Interviewer: The target is a PadR N-terminal domain-containing transcription regulator from the TACK group.

Its sequence is: MTRPKRETEKVEDLVWKDLAPYIILALLEKEPLHGYGVKKKILELSHAKMGSTTIYAIIYSLMKLGLVEGVWQDRRKVYKLTDKGKYVLDISRKAISQTITA

The starting design, a 76-residue minibinder, is: ALEEAKRIIEEMRKRAEERDPEALSQGNMINVFIASVKMVDEGESEEEITSLQHEALTIHPAVTGAKDVLEIILNL

In silico complex, binder last:
Amino acid sequence: MTRPKRETEKVEDLVWKDLAPYIILALLEKEPLHGYGVKKKILELSHAKMGSTTIYAIIYSLMKLGLVEGVWQDRRKVYKLTDKGKYVLDISRKAISQTITA
Amino acid sequence: ALEEAKRIIEEMRKRAEERDPEALSQGNMINVFIASVKMVDEGESEEEITSLQHEALTIHPAVTGAKDVLEIILNL
């Protein structure tokens, strides 16, 4: 009968959150960003809300893993990829590419 | 870290088979990602790490319900 469109949209929102590490790495490869900049770009891409707490928690985890580092620029903390972060992103893109072409 | 990643993937597969609505909210792909980064630290081959992430993505709902999300990530 009627499919629950709201359930499908909720699943997509959760998928965006679960894949956020890949998204954040890809965004930071293009340019260093403030945390607000990362949030803004995720909202634009996903048409979904993701709370600042969640985004910053993921950024913090990526920093602990050595993939992202924070630097001070103009009295703001700016996040950028480390060399390890670039390597991990390359691996992740290969895995995603293999998944899509299957 | 390889064995840890395989255990996480098996849990993801089990939850997908049970149609558990909380499977997505558990952050299972994030946990696979973390384990795969530990594999990098341990010197595992790029091929093995790529294969592991591919396996996890194959069972992830993004493949079955939101494949366009994966395409967006590739085009960033």
């Amino acid at each position: 009968m009627t499919r629950p469109k709201r359930e499908t949209e909720k699943v997509e929102d959760l998928v965006w959150k679960d894949l956020a590490p890949y998204i954040i790495l890809a965004l930071l490869e293009k340019e260093p960003l403030h945390g607000y900049g990362v949030k803004k770009k995720i909202l634009e891409l996903s048409h979904a809300k993701m709370g600042s707490t969640t985004i910053y928690a993921i950024i913090y985890s990526l920093m602990k893993l050595g993939l992202v580092e924070g630097v001070w620029q103009d009295r703001r903390k700016v996040y950028k990829l480390t060399d390890k972060g670039k390597y991990v992103l390359d691996i992740s893109r290969k895995a995603i590419s293999q998944t899509i072409t299957a | 870290a390889l064995e840890e990643a395989k255990r996480i993937i098996e849990e993801m597969r089990k939850r997908a088979e049970e149609r558990d609505p909380e499977a997505l909210s558990q952050g299972n792909m994030i946990n696979v990602f973390i384990a795969s980064v530990k594999m990098v630290d341990e010197g595992e081959s790029e091929e093995e790490i790529t294969s592991l992430q591919h396996e996890a993505l194959t069972i992830h709902p993004a493949v079955t319900g939101a494949k366009d999300v994966l395409e967006i990530i590739l085009n960033l």

How does it sit?

Designer: Binder helices 3, 4 and 5 lie against a largely helical surface. The binder's F33 nestles among target P21, Y22, L25 and L62, while its helix 5 covers target W16, I96 and I100. All structures and outcomes here are computed rather than measured, with each effect drawn from comparing predicted interfaces.

Interviewer: What happens when the binder takes Q to R at position 53, I to Q at 73 and L to F at 74?

Designer: Together they are predicted to destabilize the complex. Q73 hydrogen-bonds to target K30 but leaves target L19, Y22 and I23, and the pose shifts. Losing that hydrophobic cover may be the cost. The start remains the working design.

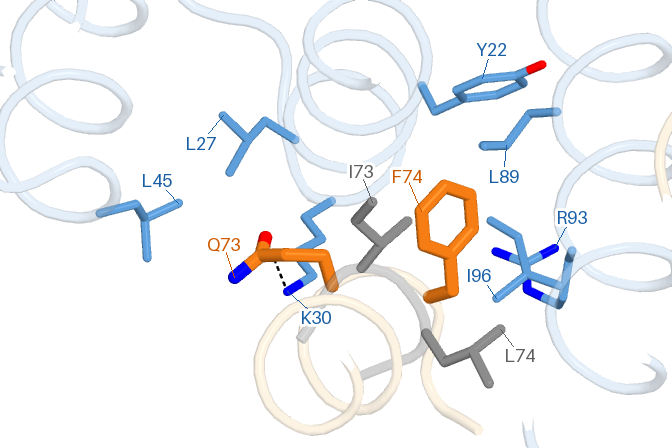
Mutations L to F at 74 and I to Q at 73 near target Y22, K30 and R93, with old side chains gray, new ones orange and target residues blue. Here and below, any dashes link polar atoms that lie close in one sampled model; the text goes by what most predictions agree on, which may be fewer bonds.

Interviewer: And Q to I at position 53 with L to I at 76?

Designer: This pair is predicted to improve binding and joins the working design. I53 trades a hydrogen bond to target S92 for nonpolar contact extending to A95. I76 moves from target I23 and L45 toward L27 and K30. Neither can be credited alone.

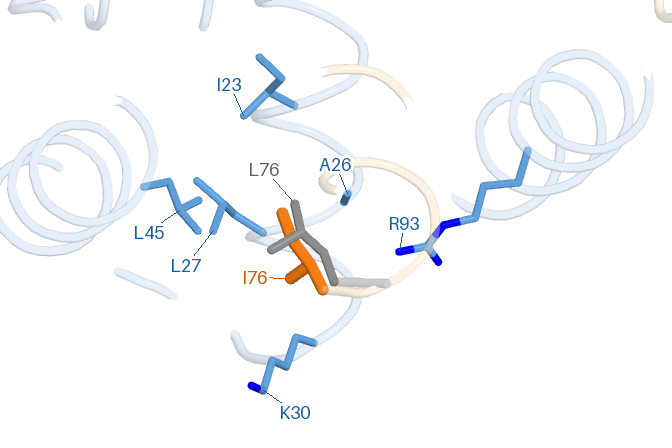
L to I at 76, with target A26, L27 and K30.

Interviewer: What about I to P at position 30 and T to I at 50?

Designer: They are predicted to impair binding and are dropped. Proline has no amide hydrogen, and position 30 loses its backbone hydrogen bond to target D18, along with contact with target P21. That seems the likelier cause, since I50 keeps the same neighbours.

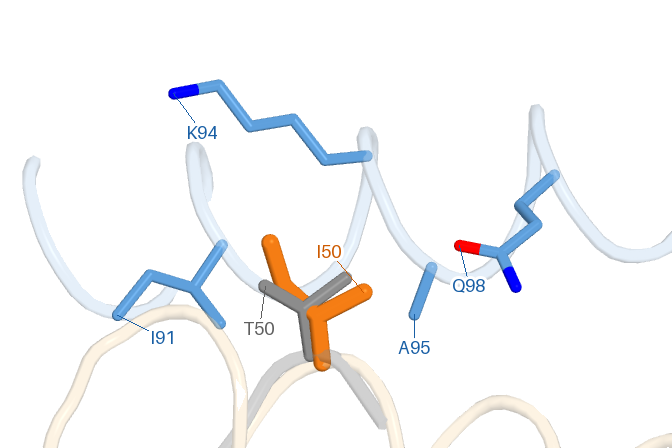
T to I at 50, with target K94 and A95.

Interviewer: Suppose T to I at position 50 comes with P to L at 61 and A to K at 66?

Designer: That combination is predicted to stabilize the complex, and all three carry forward. I50 adds target I91, K66 forms a salt bridge with target E12, and L61 only grazes target T99. Hydrophobic contact and charge pairing may both contribute.

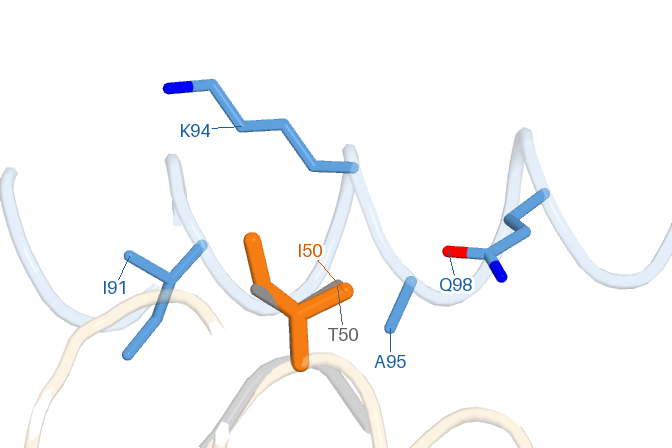
T to I at 50, beside target I91, K94 and A95.

Interviewer: Next, P to E at position 21, S to I at 25 and T to R at 64?

Designer: These are predicted to destabilize the complex, so they are discarded. Position 21 lets go of target V11, perhaps because a charge suits that nonpolar spot poorly. The other two keep their partners.

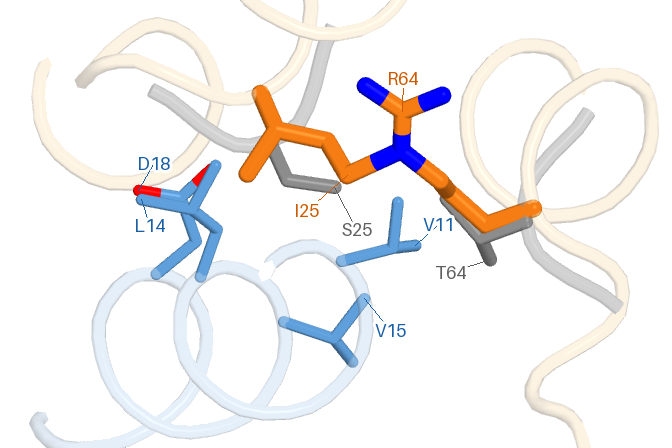
S to I at 25 and T to R at 64, near target L14 and V15.

Interviewer: How about G to N at position 27 and N to L at 28?

Designer: Predicted binding is essentially unchanged, and a tie leaves the working design in place. Both positions lose backbone hydrogen bonds to target D18, suggesting those bonds are dispensable or offset elsewhere.

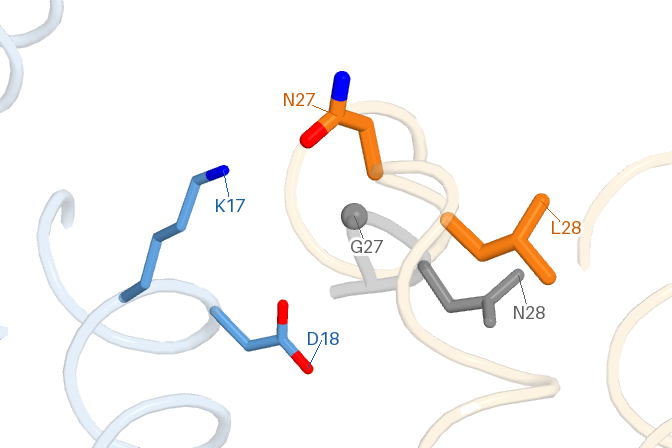
G to N at 27 and N to L at 28, near target K17 and D18.

Interviewer: And A to Q at position 23 with I to Y at 76?

Designer: The complex is predicted to be about as stable. Position 23 stays off the interface, while tyrosine retains target A26, L27, K30 and L45, so a ring apparently fits.

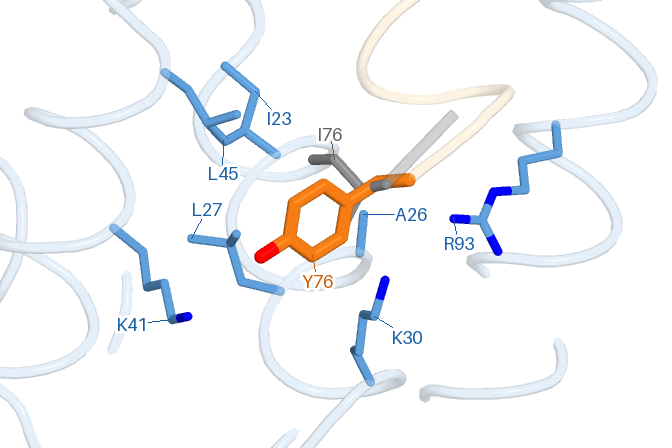
I to Y at 76, among target A26, L27, K30 and L45.

Interviewer: What of E to S at position 22, E to Y at 46 and L to I at 74?

Designer: Predicted binding holds level. Y46 replaces a salt bridge to target K94 with hydrogen bonds to D90 and K94, possibly an even exchange. S22 releases target L14, and I74 still covers target I96 and I100.

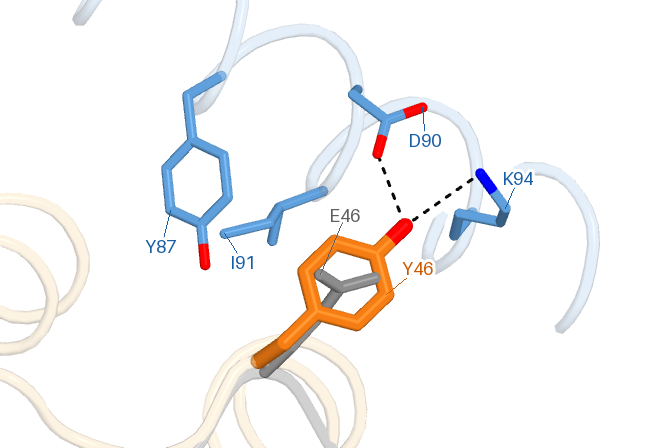
E to Y at 46, with target Y87, D90 and K94.

Interviewer: Then M to Y at position 29, I to W at 53 and I to D at 72?

Designer: This round is predicted to impair binding and is set aside. W53 reaches more surface, but Y29 loses target Y22, and D72 abandons target W16 and L45. A carboxylate probably suits those hydrophobic partners poorly.

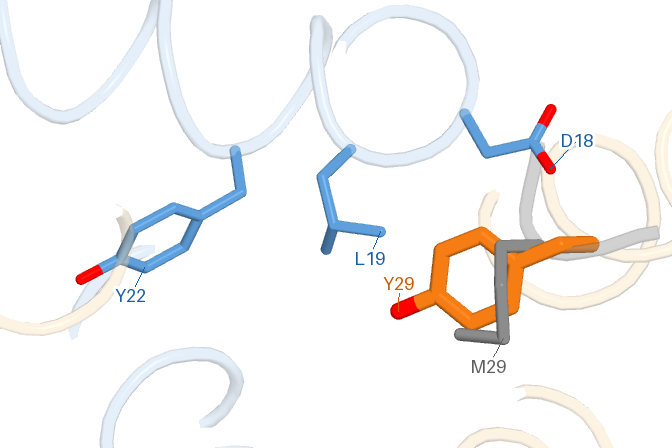
M to Y at 29, with target D18, L19 and Y22.

Interviewer: What follows from E to K at position 46, I to L at 53 and A to E at 62?

Designer: Predicted stability barely moves. K46 bridges to target D90 instead of K94, so either charge finds a partner and a like-charged neighbour. L53 still meets target A95, and E62 makes no lasting contact.

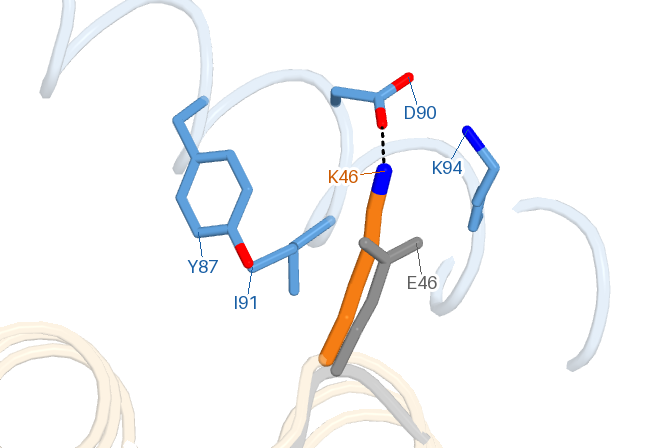
E to K at 46, with target D90 and K94.

Interviewer: And I to L at position 30, V to A at 37 and T to Q at 64?

Designer: They are predicted to destabilize the complex and are not kept. L30 loses target D18, and the smaller A37 no longer reaches target L67 or V88. Either loss could matter. Q64 stays against target V15.

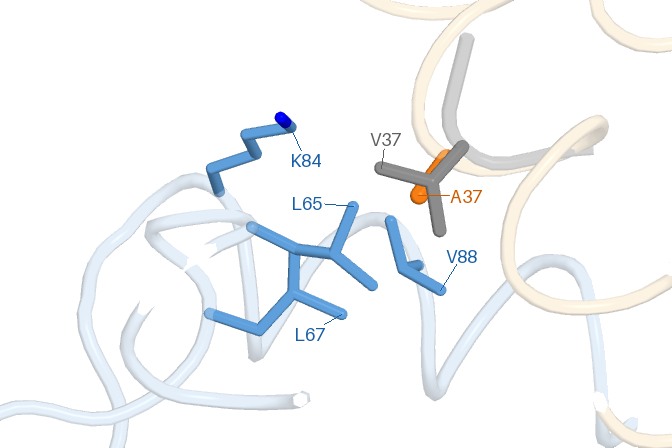
V to A at 37, near target L65, L67 and V88.

Interviewer: How do K to R at position 66 and L to F at 74 fare?

Designer: They are predicted to leave binding much the same. Arginine preserves the salt bridge to target E12, and phenylalanine covers the same residues as leucine.

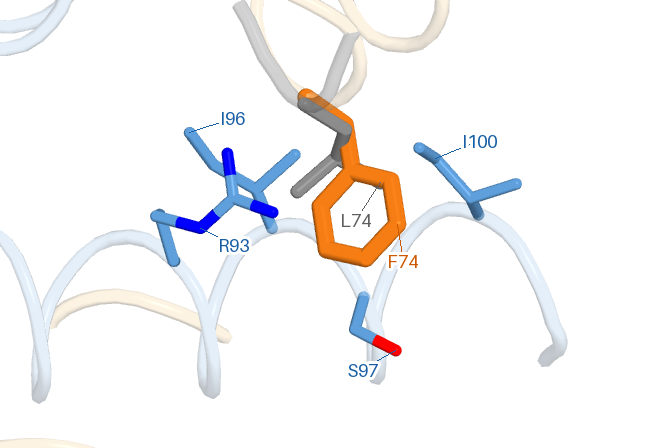
L to F at 74, with target R93, I96 and I100.

Interviewer: And L to D at position 74 with I to E at 76?

Designer: The pair is predicted to impair binding and is rejected. D74 keeps only target I100. E76 gains a salt bridge to target K30 but loses A26, L27 and L45 there. The charge pair apparently cannot replace the hydrophobic contact.

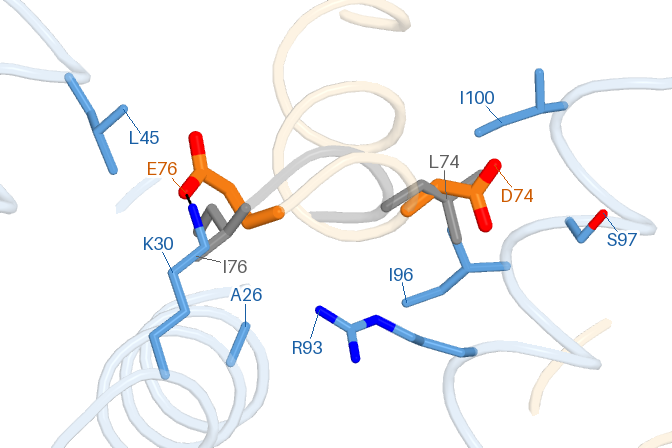
I to E at 76 and L to D at 74, near target K30, I96 and I100.

Interviewer: What about K to L at position 67 and I to W at 72?

Designer: These mutations are predicted to destabilize the complex, so neither stays. L67 merely brushes target I100, and W72 leaves target W16 for I23 and L27. Tryptophan may be too bulky for the original site.

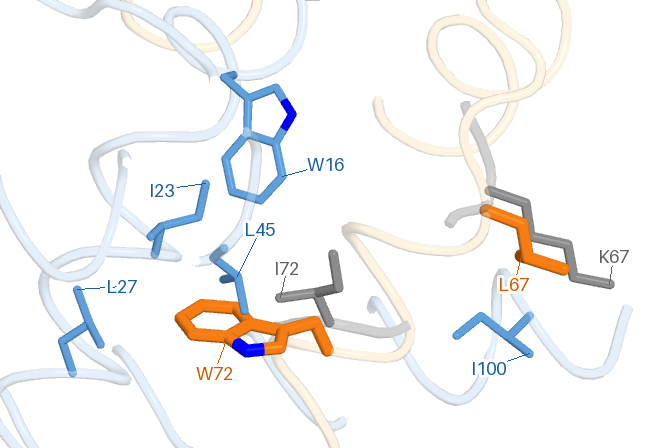
I to W at 72 and K to L at 67, with target W16, L45 and I100.

Interviewer: Next, P to L at position 21, T to S at 64 and K to R at 66?

Designer: No real change in binding is predicted. L21 adds target E7 and K10, S64 loosens against target V15, and R66 maintains the salt bridge. Gains and losses may cancel.

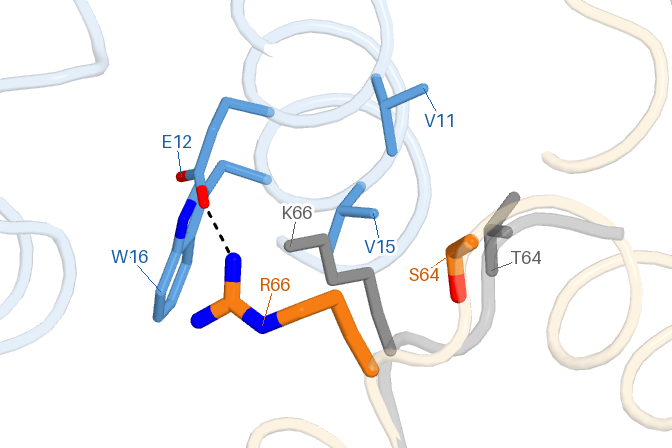
K to R at 66 and T to S at 64, near target E12 and V15.

Interviewer: And V to Y at position 37 with I to L at 49?

Designer: Modelled stability is comparable. Y37 retains target L67 and V88, reaches L25 and L62, and hydrogen-bonds to target S92. L49 still touches target I91. The contacts don't explain why the extra reach brings no gain.

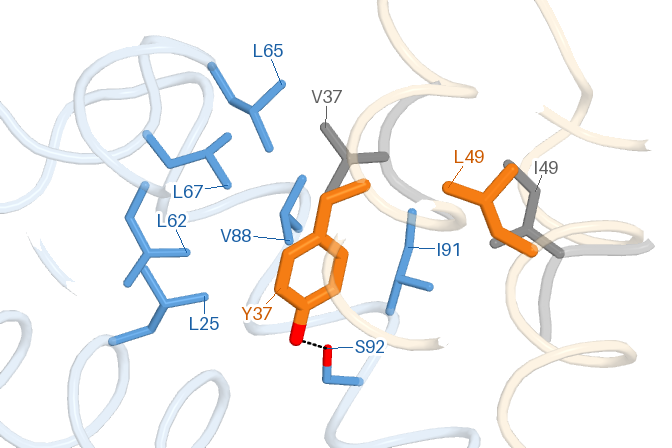
V to Y at 37 and I to L at 49, with target V88, I91 and S92.

Interviewer: What do D to E at position 20 and F to L at 33 do?

Designer: They are predicted to impair binding and are left out. Position 20 has no regular partner either way, so the lost ring is the likelier cause: leucine gives up target P21, L25, L62 and V88.

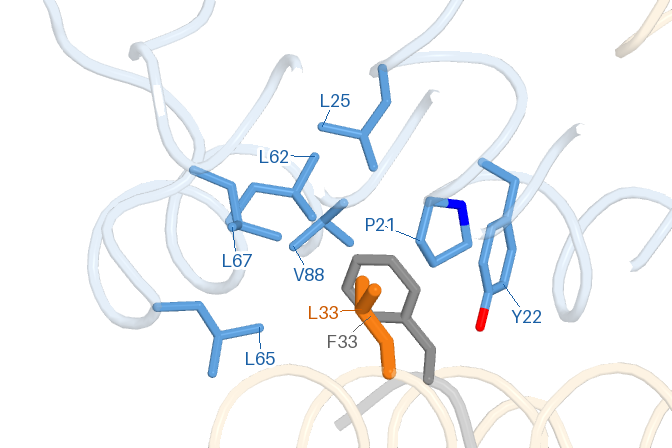
F to L at 33, among target P21, Y22, L25 and L62.

Interviewer: And G to K at position 27, D to Q at 68 and E to K at 71?

Designer: Predicted binding stays about the same. Q68 removes a like charge near target E12 and K71 leans on target I100, while position 27 loses its backbone bond to target D18.

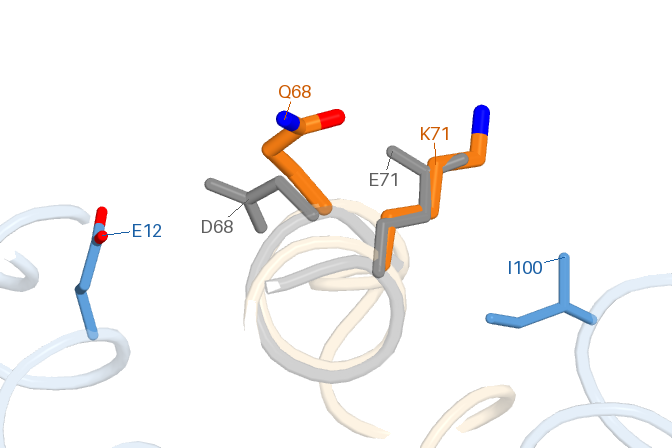
E to K at 71 and D to Q at 68, with target E12 and I100.

Interviewer: Which design comes out best?

Designer: The working design from round four, predicted to bind far better than the start, with a confidently modelled interface. It carries T to I at 50, Q to I at 53, P to L at 61, A to K at 66 and L to I at 76.

Its sequence is: ALEEAKRIIEEMRKRAEERDPEALSQGNMINVFIASVKMVDEGESEEEIISLIHEALTIHLAVTGKKDVLEIILNI

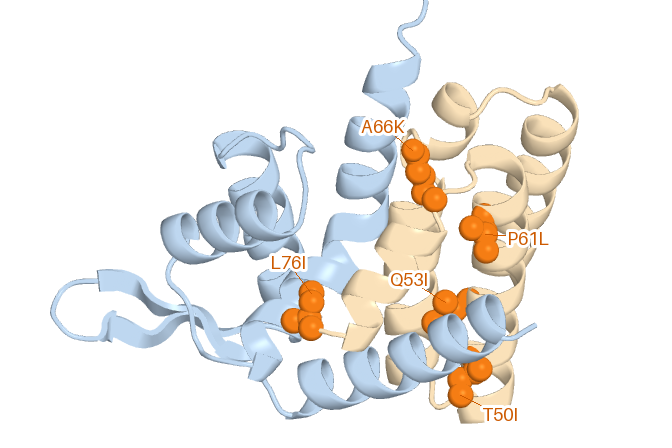
The final complex, target pale blue and binder pale orange, with side chains that differ from the start as orange spheres.

Interviewer: So what does this target want from a binder?

Designer: The predictions favor broad hydrophobic cover, though grouped mutations make each preference an inference. On binder helix 3, that means M29, aromatic F33, at least valine's bulk at 37, and I30 with its backbone bonded to target D18. Aliphatic side chains at binder 50 and 53 suit the surface around target A95. Further along, the predictions favor isoleucine at binder 72 and 73, aliphatic or aromatic residues at 74 and 76, and a positive charge at 66 facing target E12. Binder position 46 accepts either charge or tyrosine. They disfavor proline or leucine at 30, shrinking 33 or 37, arginine or tryptophan at 53, tryptophan at 72, glutamine at 73, and acids at 72, 74 or 76.